# Reworking a minibinder against an IS200/IS605 family transposase

The binder covers a β-sheet face of this bacterial IS200/IS605 family transposase, where hydrophobic side chains and histidines lie beside arginine-bearing loops. It is 76 residues long and makes most of its starting contacts through its third helix and the preceding acidic loop.

Target: MAQDYRHSNTSVSLLNYHFVWIVRRRRKLLEGTVDDRLKALIYQAVKEIDCEVIALETHYDHVHLFVNTHPRLAPYQVMHKVKGFTAHALRAEYPWLKTKLPSLWTRSYFVSTAGNVSGDTIKRYVEEQKSR

Starting binder: QKPFAQARPAVSFLTLAEARQQLSGAQKGVAKAQREGPEEGDSDEEDDAYLREVFIRILRAHMPILEKRIAALEAQ

Computed backbone of the complex, before any changes:
């Protein structure tokens, strides 16, 4: 009955994801002050889950987010936080969004691994994961 | 306004192995997106189709940048 020796704090922020998602019904709403606020809110949401924005670009009806994530976070967790936080805040600050669309974002998104973790970083991660 | 691919300055710092792996990942991403829908799927087929088109377009725009980086590194 050894206690689960997975007390490890060997998390390494080595996973880079590229997320792409769109405004529902392809409405071109990401412009002007809405776009400025959206970007600020994305940075805030990403920071709240201890991740880091690598690059962020919006283009009227879609968003590209490159983010360095904690290995314990699955892509859907990042997307749910970012989409939920931003939709809630934007709809509160711009109430006309509530009457224009039933929801700001589609549920769907694409994700890919945007970059490699270097061999050195992988090695450290493996060494930190050495288990009992 | 510059394309998003140009906001990724790390390409100039990639090693040959890293650039090759990123190119392979982009190629696989395009192939997968052509065969499969997005994560979590949406109720609107037009939204999912557009999202697929946007995703593939971005990956394809990035491939020649990586190919050029690889060619430069192979010439060293």
């Amino acid at each position: 009955m050894a206690q689960d020796y997975r007390h490890s704090n060997t998390s390494v922020s080595l996973l880079n994801y590229h997320f792409v998602w769109i405004v529902r019904r392809r409405r071109k709403l990401l412009e002007g002050t809405v776009d400025d606020r959206l970007k600020a809110l994305i940075y805030q949401a990403v920071k709240e889950i201890d991740c880091e924005v690598i690059a962020l670009e919006t283009h009227y009806d879609h968003v590209h987010l490159f983010v360095n994530t904690h290995p314990r976070l699955a892509p859907y967790q990042v997307m749910h936080k970012v989409k939920g936080f931003t939709a809630h805040a934007l709809r509160a600050e711009y109430p006309w969004l509530k009457t224009k669309l039933p929801s700001l974002w589609t549920r769907s998104y694409f994700v890919s691994t945007a970059g490699n973790v270097s061999g050195d970083t992988i090695k450290r991660y493996v060494e930190e994961q050495k288990s009992r | 306004q510059k394309p998003f691919a140009q906001a990724r300055p790390a390409v100039s710092f990639l090693t040959l192995a890293e650039a090759r792996q990123q190119l392979s990942g982009a190629q696989k991403g395009v192939a997968k997106a052509q065969r499969e829908g997005p994560e979590e799927g949406d109720s609107d087929e037009e939204d999912d189709a557009y999202l697929r088109e946007v995703f593939i377009r971005i990956l394809r725009a990035h491939m020649p940048i990586l190919e050029k980086r690889i060619a430069a590194l192979e010439a060293q």

All structures and shifts in binding described here are computed predictions, not experimental observations. Each mutant is built on and compared with the working design, the best so far, and its changes are kept only where stated.

## p.Glu18Ser and p.Asp42Glu

The binder's Glu18, in helix 2, has no steady target contact, while its loop residue Asp42 hydrogen-bonds to the backbone of target Arg107. The mutant ranks about level. Glu42 keeps that bond and adds target Thr106, and Ser18 finds no partner, so little seems to change.

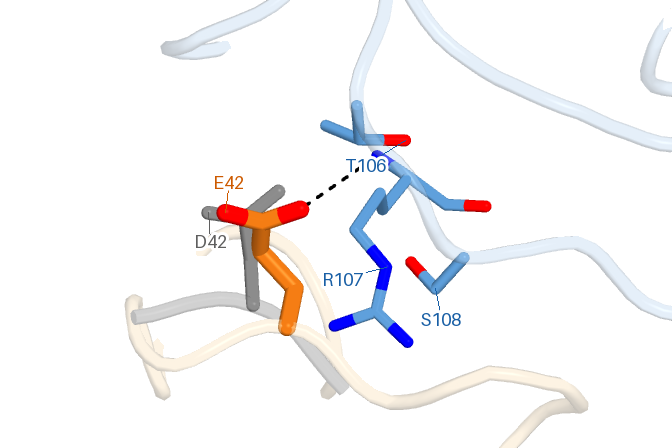
p.Asp42Glu near target Thr106, Arg107 and Ser108, with the old side chain gray, the new one orange and target residues blue. Here and below, any dashes link polar atoms that lie close in one sampled model; the text follows the consensus of the predictions, so the two can differ.

## p.Ile58Asn

Ile58, in binder helix 3, rests against target His64. With asparagine, the binder is predicted to bind more tightly, and the change is kept. Asn58 touches target His18 and His64, and the pose shifts, bringing helix 1 against target Ile54, Phe66 and Tyr125. A small amide may suit the histidines, though the gain could also come from the repositioning.

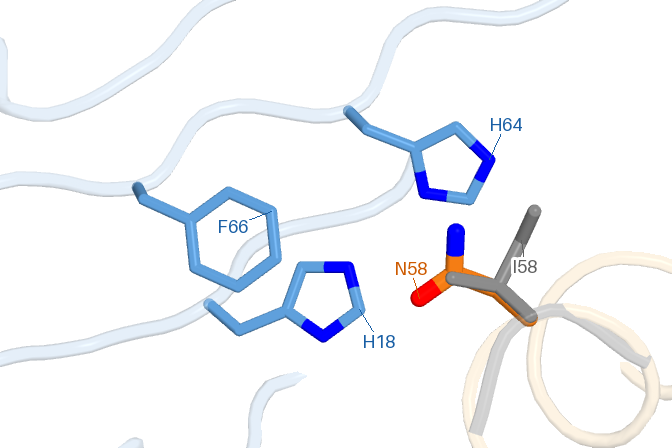
p.Ile58Asn beside target His18, His64 and Phe66.

## p.Pro38Tyr and p.Gly41Gln

In the binder's loop, Pro38 lies against target Ser108 and Phe110, and the Gly41 backbone hydrogen-bonds to target Arg107. This mutant ranks far lower. No reliable pose emerges. The loop may need proline's rigidity or glycine's unusual backbone angles, but the two effects cannot be separated.

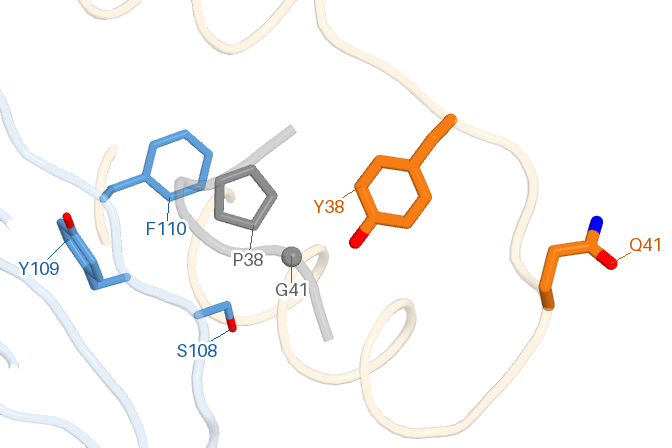
p.Pro38Tyr and p.Gly41Gln laid onto the earlier pose, with target Ser108, Tyr109 and Phe110.

## p.Asn58His

Binder Asn58 sits against target His18 and His64. Histidine is predicted to impair binding. It touches the same pair, so the contacts offer no explanation; perhaps this site prefers a compact amide to either a ring or a branched hydrocarbon.

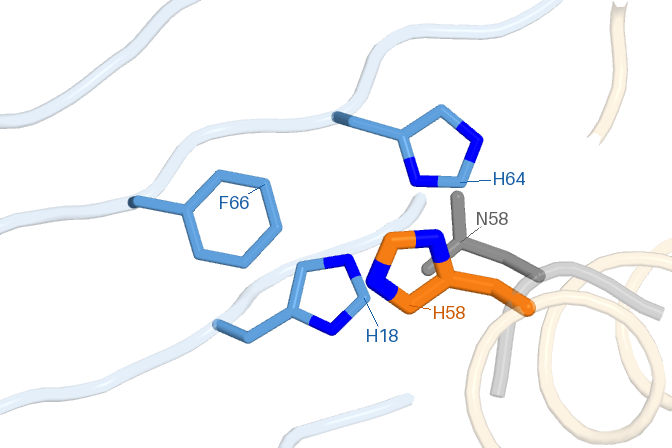
p.Asn58His with target His18, His64 and Phe66.

## p.Pro9Glu

Pro9, in binder helix 1, contacts target Ile54 and Phe66. The prediction is essentially unchanged. Glu9 instead leans on and hydrogen-bonds to target Tyr125, plausibly an even trade.

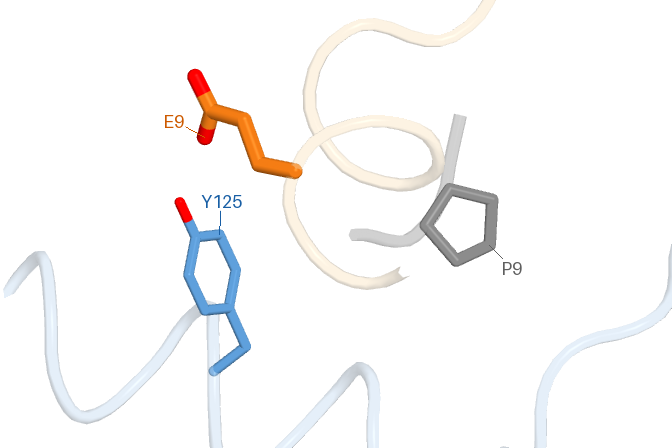
p.Pro9Glu near target Tyr125, with the old binder laid onto the new pose.

## p.Ala7Pro and p.Gln21Met

Binder Ala7 touches target Glu57 and hydrogen-bonds to it through its own backbone, while Gln21 grazes target Asn116. The pair comes out behind in the prediction. Met21 settles against Asn116, but Pro7 holds no steady contact. Proline's lack of a backbone NH could contribute, although neither change is tested alone.

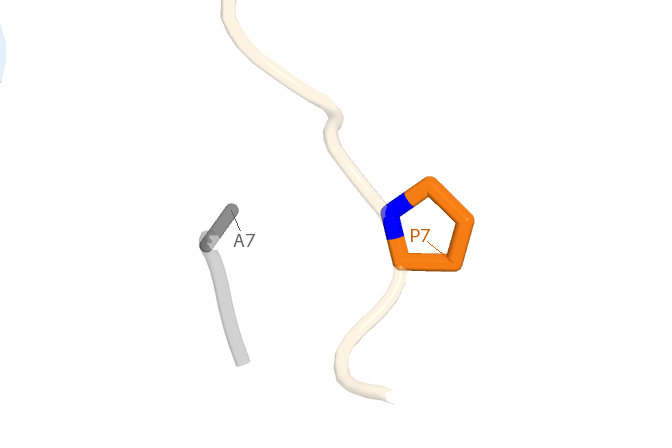
p.Ala7Pro, with the old binder laid onto the new pose and no target residue near enough to draw.

## p.Gln1Phe

The binder's N-terminal Gln1 has no lasting contact with the target. Phenylalanine ranks about the same. It also stays unengaged, which probably explains the indifference.

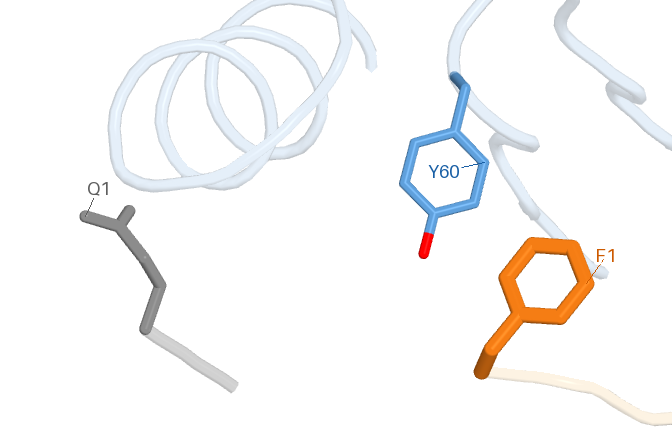
p.Gln1Phe and target Tyr60, with the old binder laid onto the new pose.

## p.Glu39Tyr

Binder Glu39 lies against target Tyr109, their backbones joined by a hydrogen bond. Predicted binding hardly moves. Tyr39 preserves the bond and also reaches target Val111, suggesting that the main chain matters more here than the side chain.

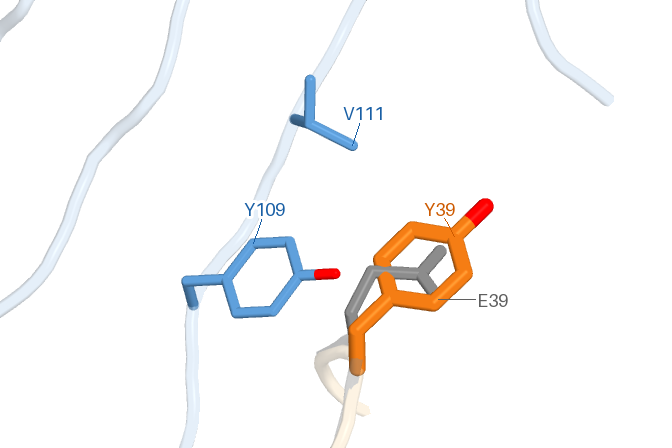
p.Glu39Tyr beside target Tyr109 and Val111.

## p.Ala7Phe and p.Pro9Glu

In binder helix 1, Ala7 contacts target Glu57, and Pro9 meets target Ile54 and Phe66. The mutant comes out ahead in the prediction and becomes the working design. Phe7 now covers Phe66, while Glu9 touches target Tyr125 and forms a salt bridge with Arg132, despite the nearby negative charge of target Glu128. Since p.Pro9Glu alone is neutral, the gain probably needs Phe7, whose ring may replace the proline's hydrophobic contact. Whether it also needs Glu9 is untested.

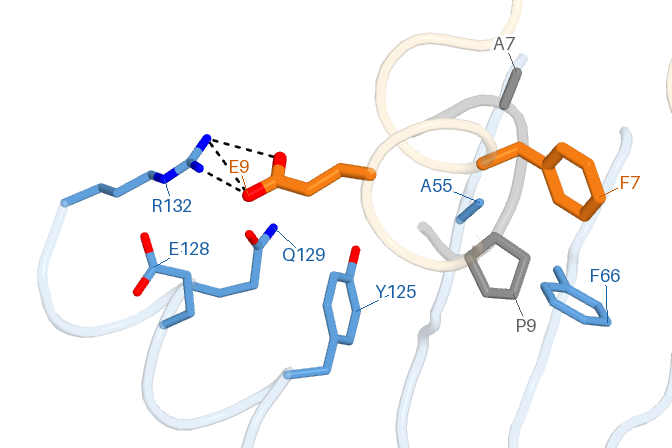
p.Ala7Phe and p.Pro9Glu near target Phe66, Tyr125, Glu128 and Arg132, with the old binder laid onto the new pose.

## p.Leu14Glu and p.Leu51Gly

Binder Leu14 only brushes target Thr121, whereas Leu51, in helix 3, nestles among target Val20, Trp21, Ile22, Ser108, Tyr109 and Phe110. The mutant is predicted to bind far more weakly. Glu14 has no steady partner, and Gly51 scarcely reaches the sheet. Glycine likely leaves the hydrophobic patch unfilled and loosens the helix, though Glu14 may share the blame.

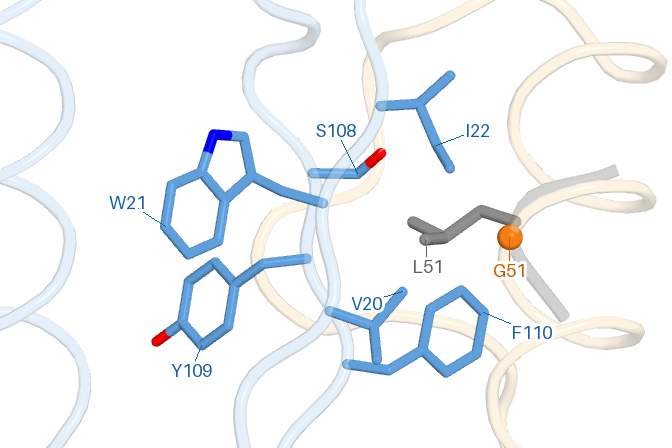
p.Leu51Gly over target Val20, Trp21, Ile22, Ser108, Tyr109 and Phe110.

## p.Tyr50Arg and p.His62Val

Binder Tyr50 lies against target Ile22, Arg26 and Asp61, hydrogen-bonding to the last, and the binder's His62 touches target His18. Together the changes are predicted to improve binding, and both are carried forward. Arg50 still contacts Ile22 and Arg26 and forms a salt bridge with Asp61, while Val62 only skims target His18 and His64. Arginine's long stem and charged tip plausibly suit this partly nonpolar, partly acidic spot, but its contribution is not isolated.

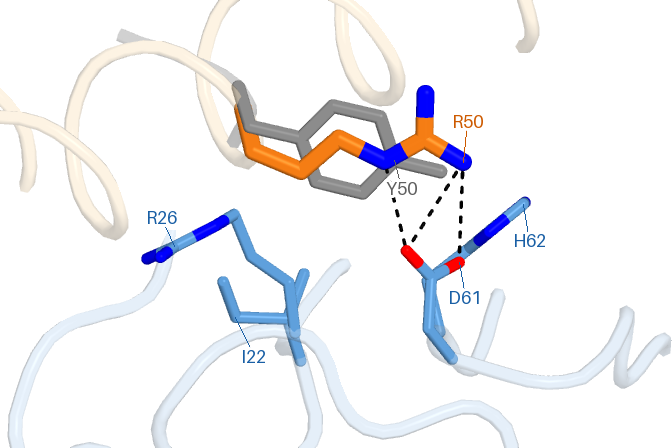
p.Tyr50Arg among target Ile22, Arg26, Asp61 and His62.

## p.Phe13Glu and p.Phe55Ile

Binder Phe13 rests on the target helix at Arg124, Tyr125 and Glu128, and binder Phe55 spans target Val20, Phe110, Val111 and Ser112. This pair falls far behind in the prediction. Glu13 loses steady contact, and Ile55 retains only Val20 and Phe110. Either ring's broad surface may be important, and target Glu128 may also repel the new glutamate.

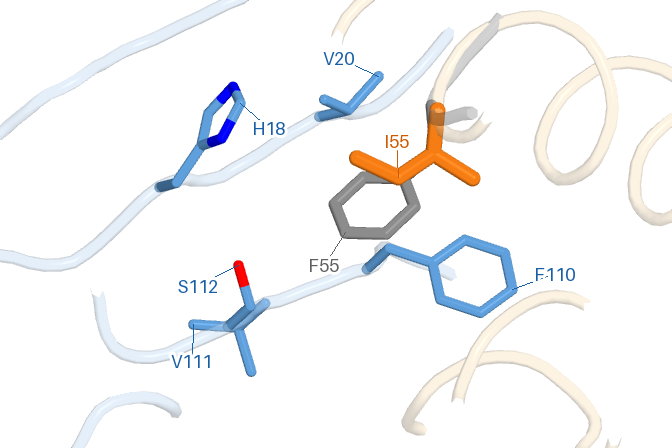
p.Phe55Ile with target His18, Val20, Phe110, Val111 and Ser112.

## p.Asp42Glu and p.Arg52Trp

In the working design, Asp42 only grazes target Arg107 and Ser108, while Arg52 lies against target Phe110. The mutant ranks far lower. Glu42 again reaches target Thr106 and the Arg107 backbone, and Trp52 still meets Phe110, so these contacts do not explain the drop. Because p.Asp42Glu is tolerated in the first mutant, suspicion falls on tryptophan's bulk or the lost positive charge.

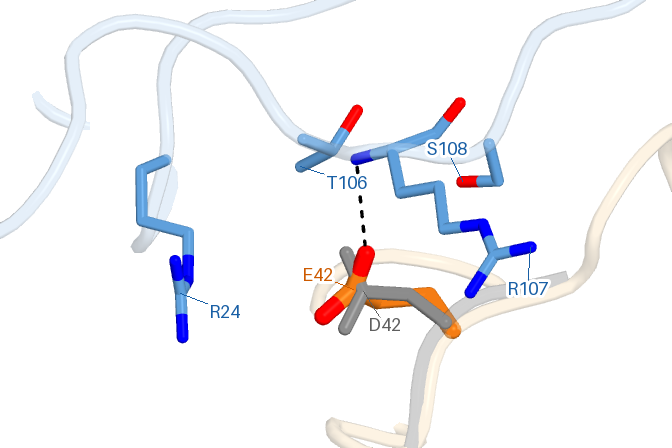
p.Asp42Glu near target Arg24, Thr106, Arg107 and Ser108.

## p.Glu39Asp

Binder Glu39 still pairs backbone to backbone with target Tyr109. Shortening it leaves the ranking about the same. Asp39 keeps both the bond and the packing, again pointing to a main-chain role.

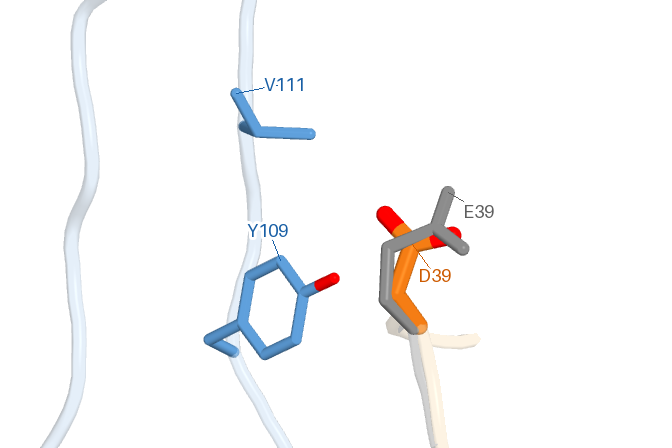
p.Glu39Asp beside target Tyr109 and Val111.

## p.Glu9Met and p.Asp47Trp

Binder Glu9 touches target Tyr125. Asp47, in helix 3, contacts target Ile22 and Thr106, hydrogen-bonds to the backbones of Arg25 and Arg26, and forms a salt bridge with Arg26. The mutant is predicted to bind much more weakly. Met9 just reaches target Gln129, and Trp47 spreads over the arginine loop without those polar bonds. Extra surface probably cannot replace a well-placed carboxylate, although losing Glu9 may matter too.

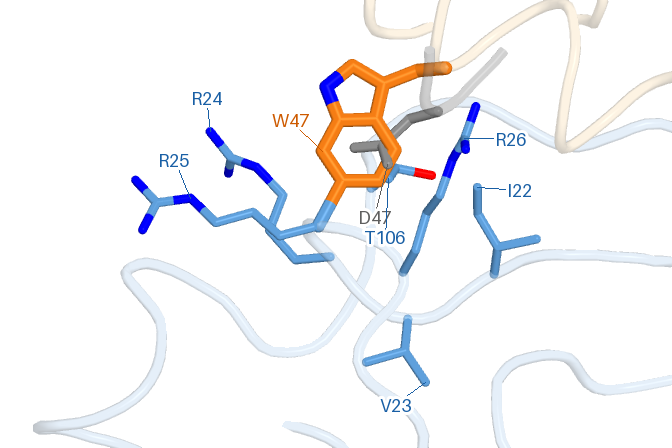
p.Asp47Trp against target Ile22 through Arg26 and Thr106.

## p.Asp42Ser and p.Asp48Asn

Binder Asp42 lightly contacts target Arg107 and Ser108, and Asp48 hydrogen-bonds to that serine. The mutant comes out about even in the prediction. Both new residues only brush Ser108, so these two charges and the hydrogen bond appear dispensable.

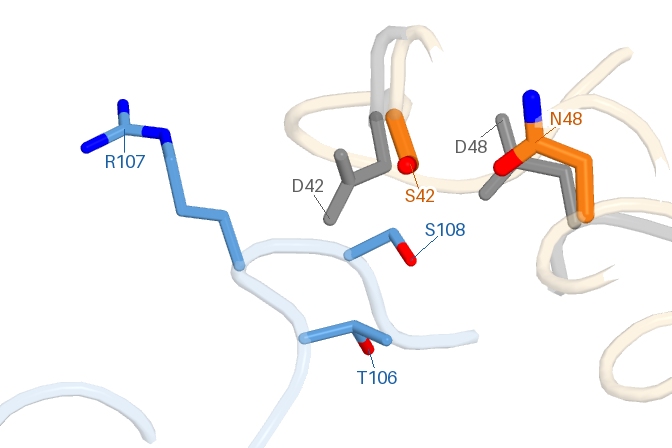
p.Asp42Ser and p.Asp48Asn near target Thr106, Arg107 and Ser108.

## The design with p.Ala7Phe, p.Pro9Glu, p.Tyr50Arg, p.Ile58Asn and p.His62Val

The best design overall carries these five changes, ranks far higher than the starting binder and has a confidently predicted interface.

Final binder: QKPFAQFREAVSFLTLAEARQQLSGAQKGVAKAQREGPEEGDSDEEDDARLREVFIRNLRAVMPILEKRIAALEAQ

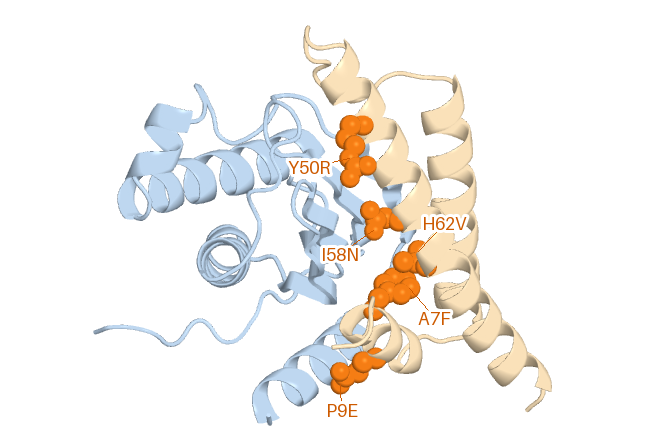
The final complex, with the target pale blue, the binder pale orange and the changed side chains as orange spheres.

The predictions favor a hydrophobic center, with binder Leu51 and Phe55 covering the sheet around target Val20 and Phe110. Aromatic residues in helix 1 extend that surface, Phe7 on target Phe66 and Phe13 on target Tyr125. Around the center they favor matched polar groups: Asp47 for the target's arginine loop, Arg50 for target Asp61 and a compact Asn58 beside target His64. Of these, only position 58 is tested alone, so the rest are inferred from paired changes.

Binder positions 1, 39, 42 and 48 tolerate the replacements tried. The predictions argue against shrinking the large hydrophobic residues, putting tryptophan at 47 or 52, or replacing the loop's Pro38 and Gly41 together, and more tentatively against proline at 7.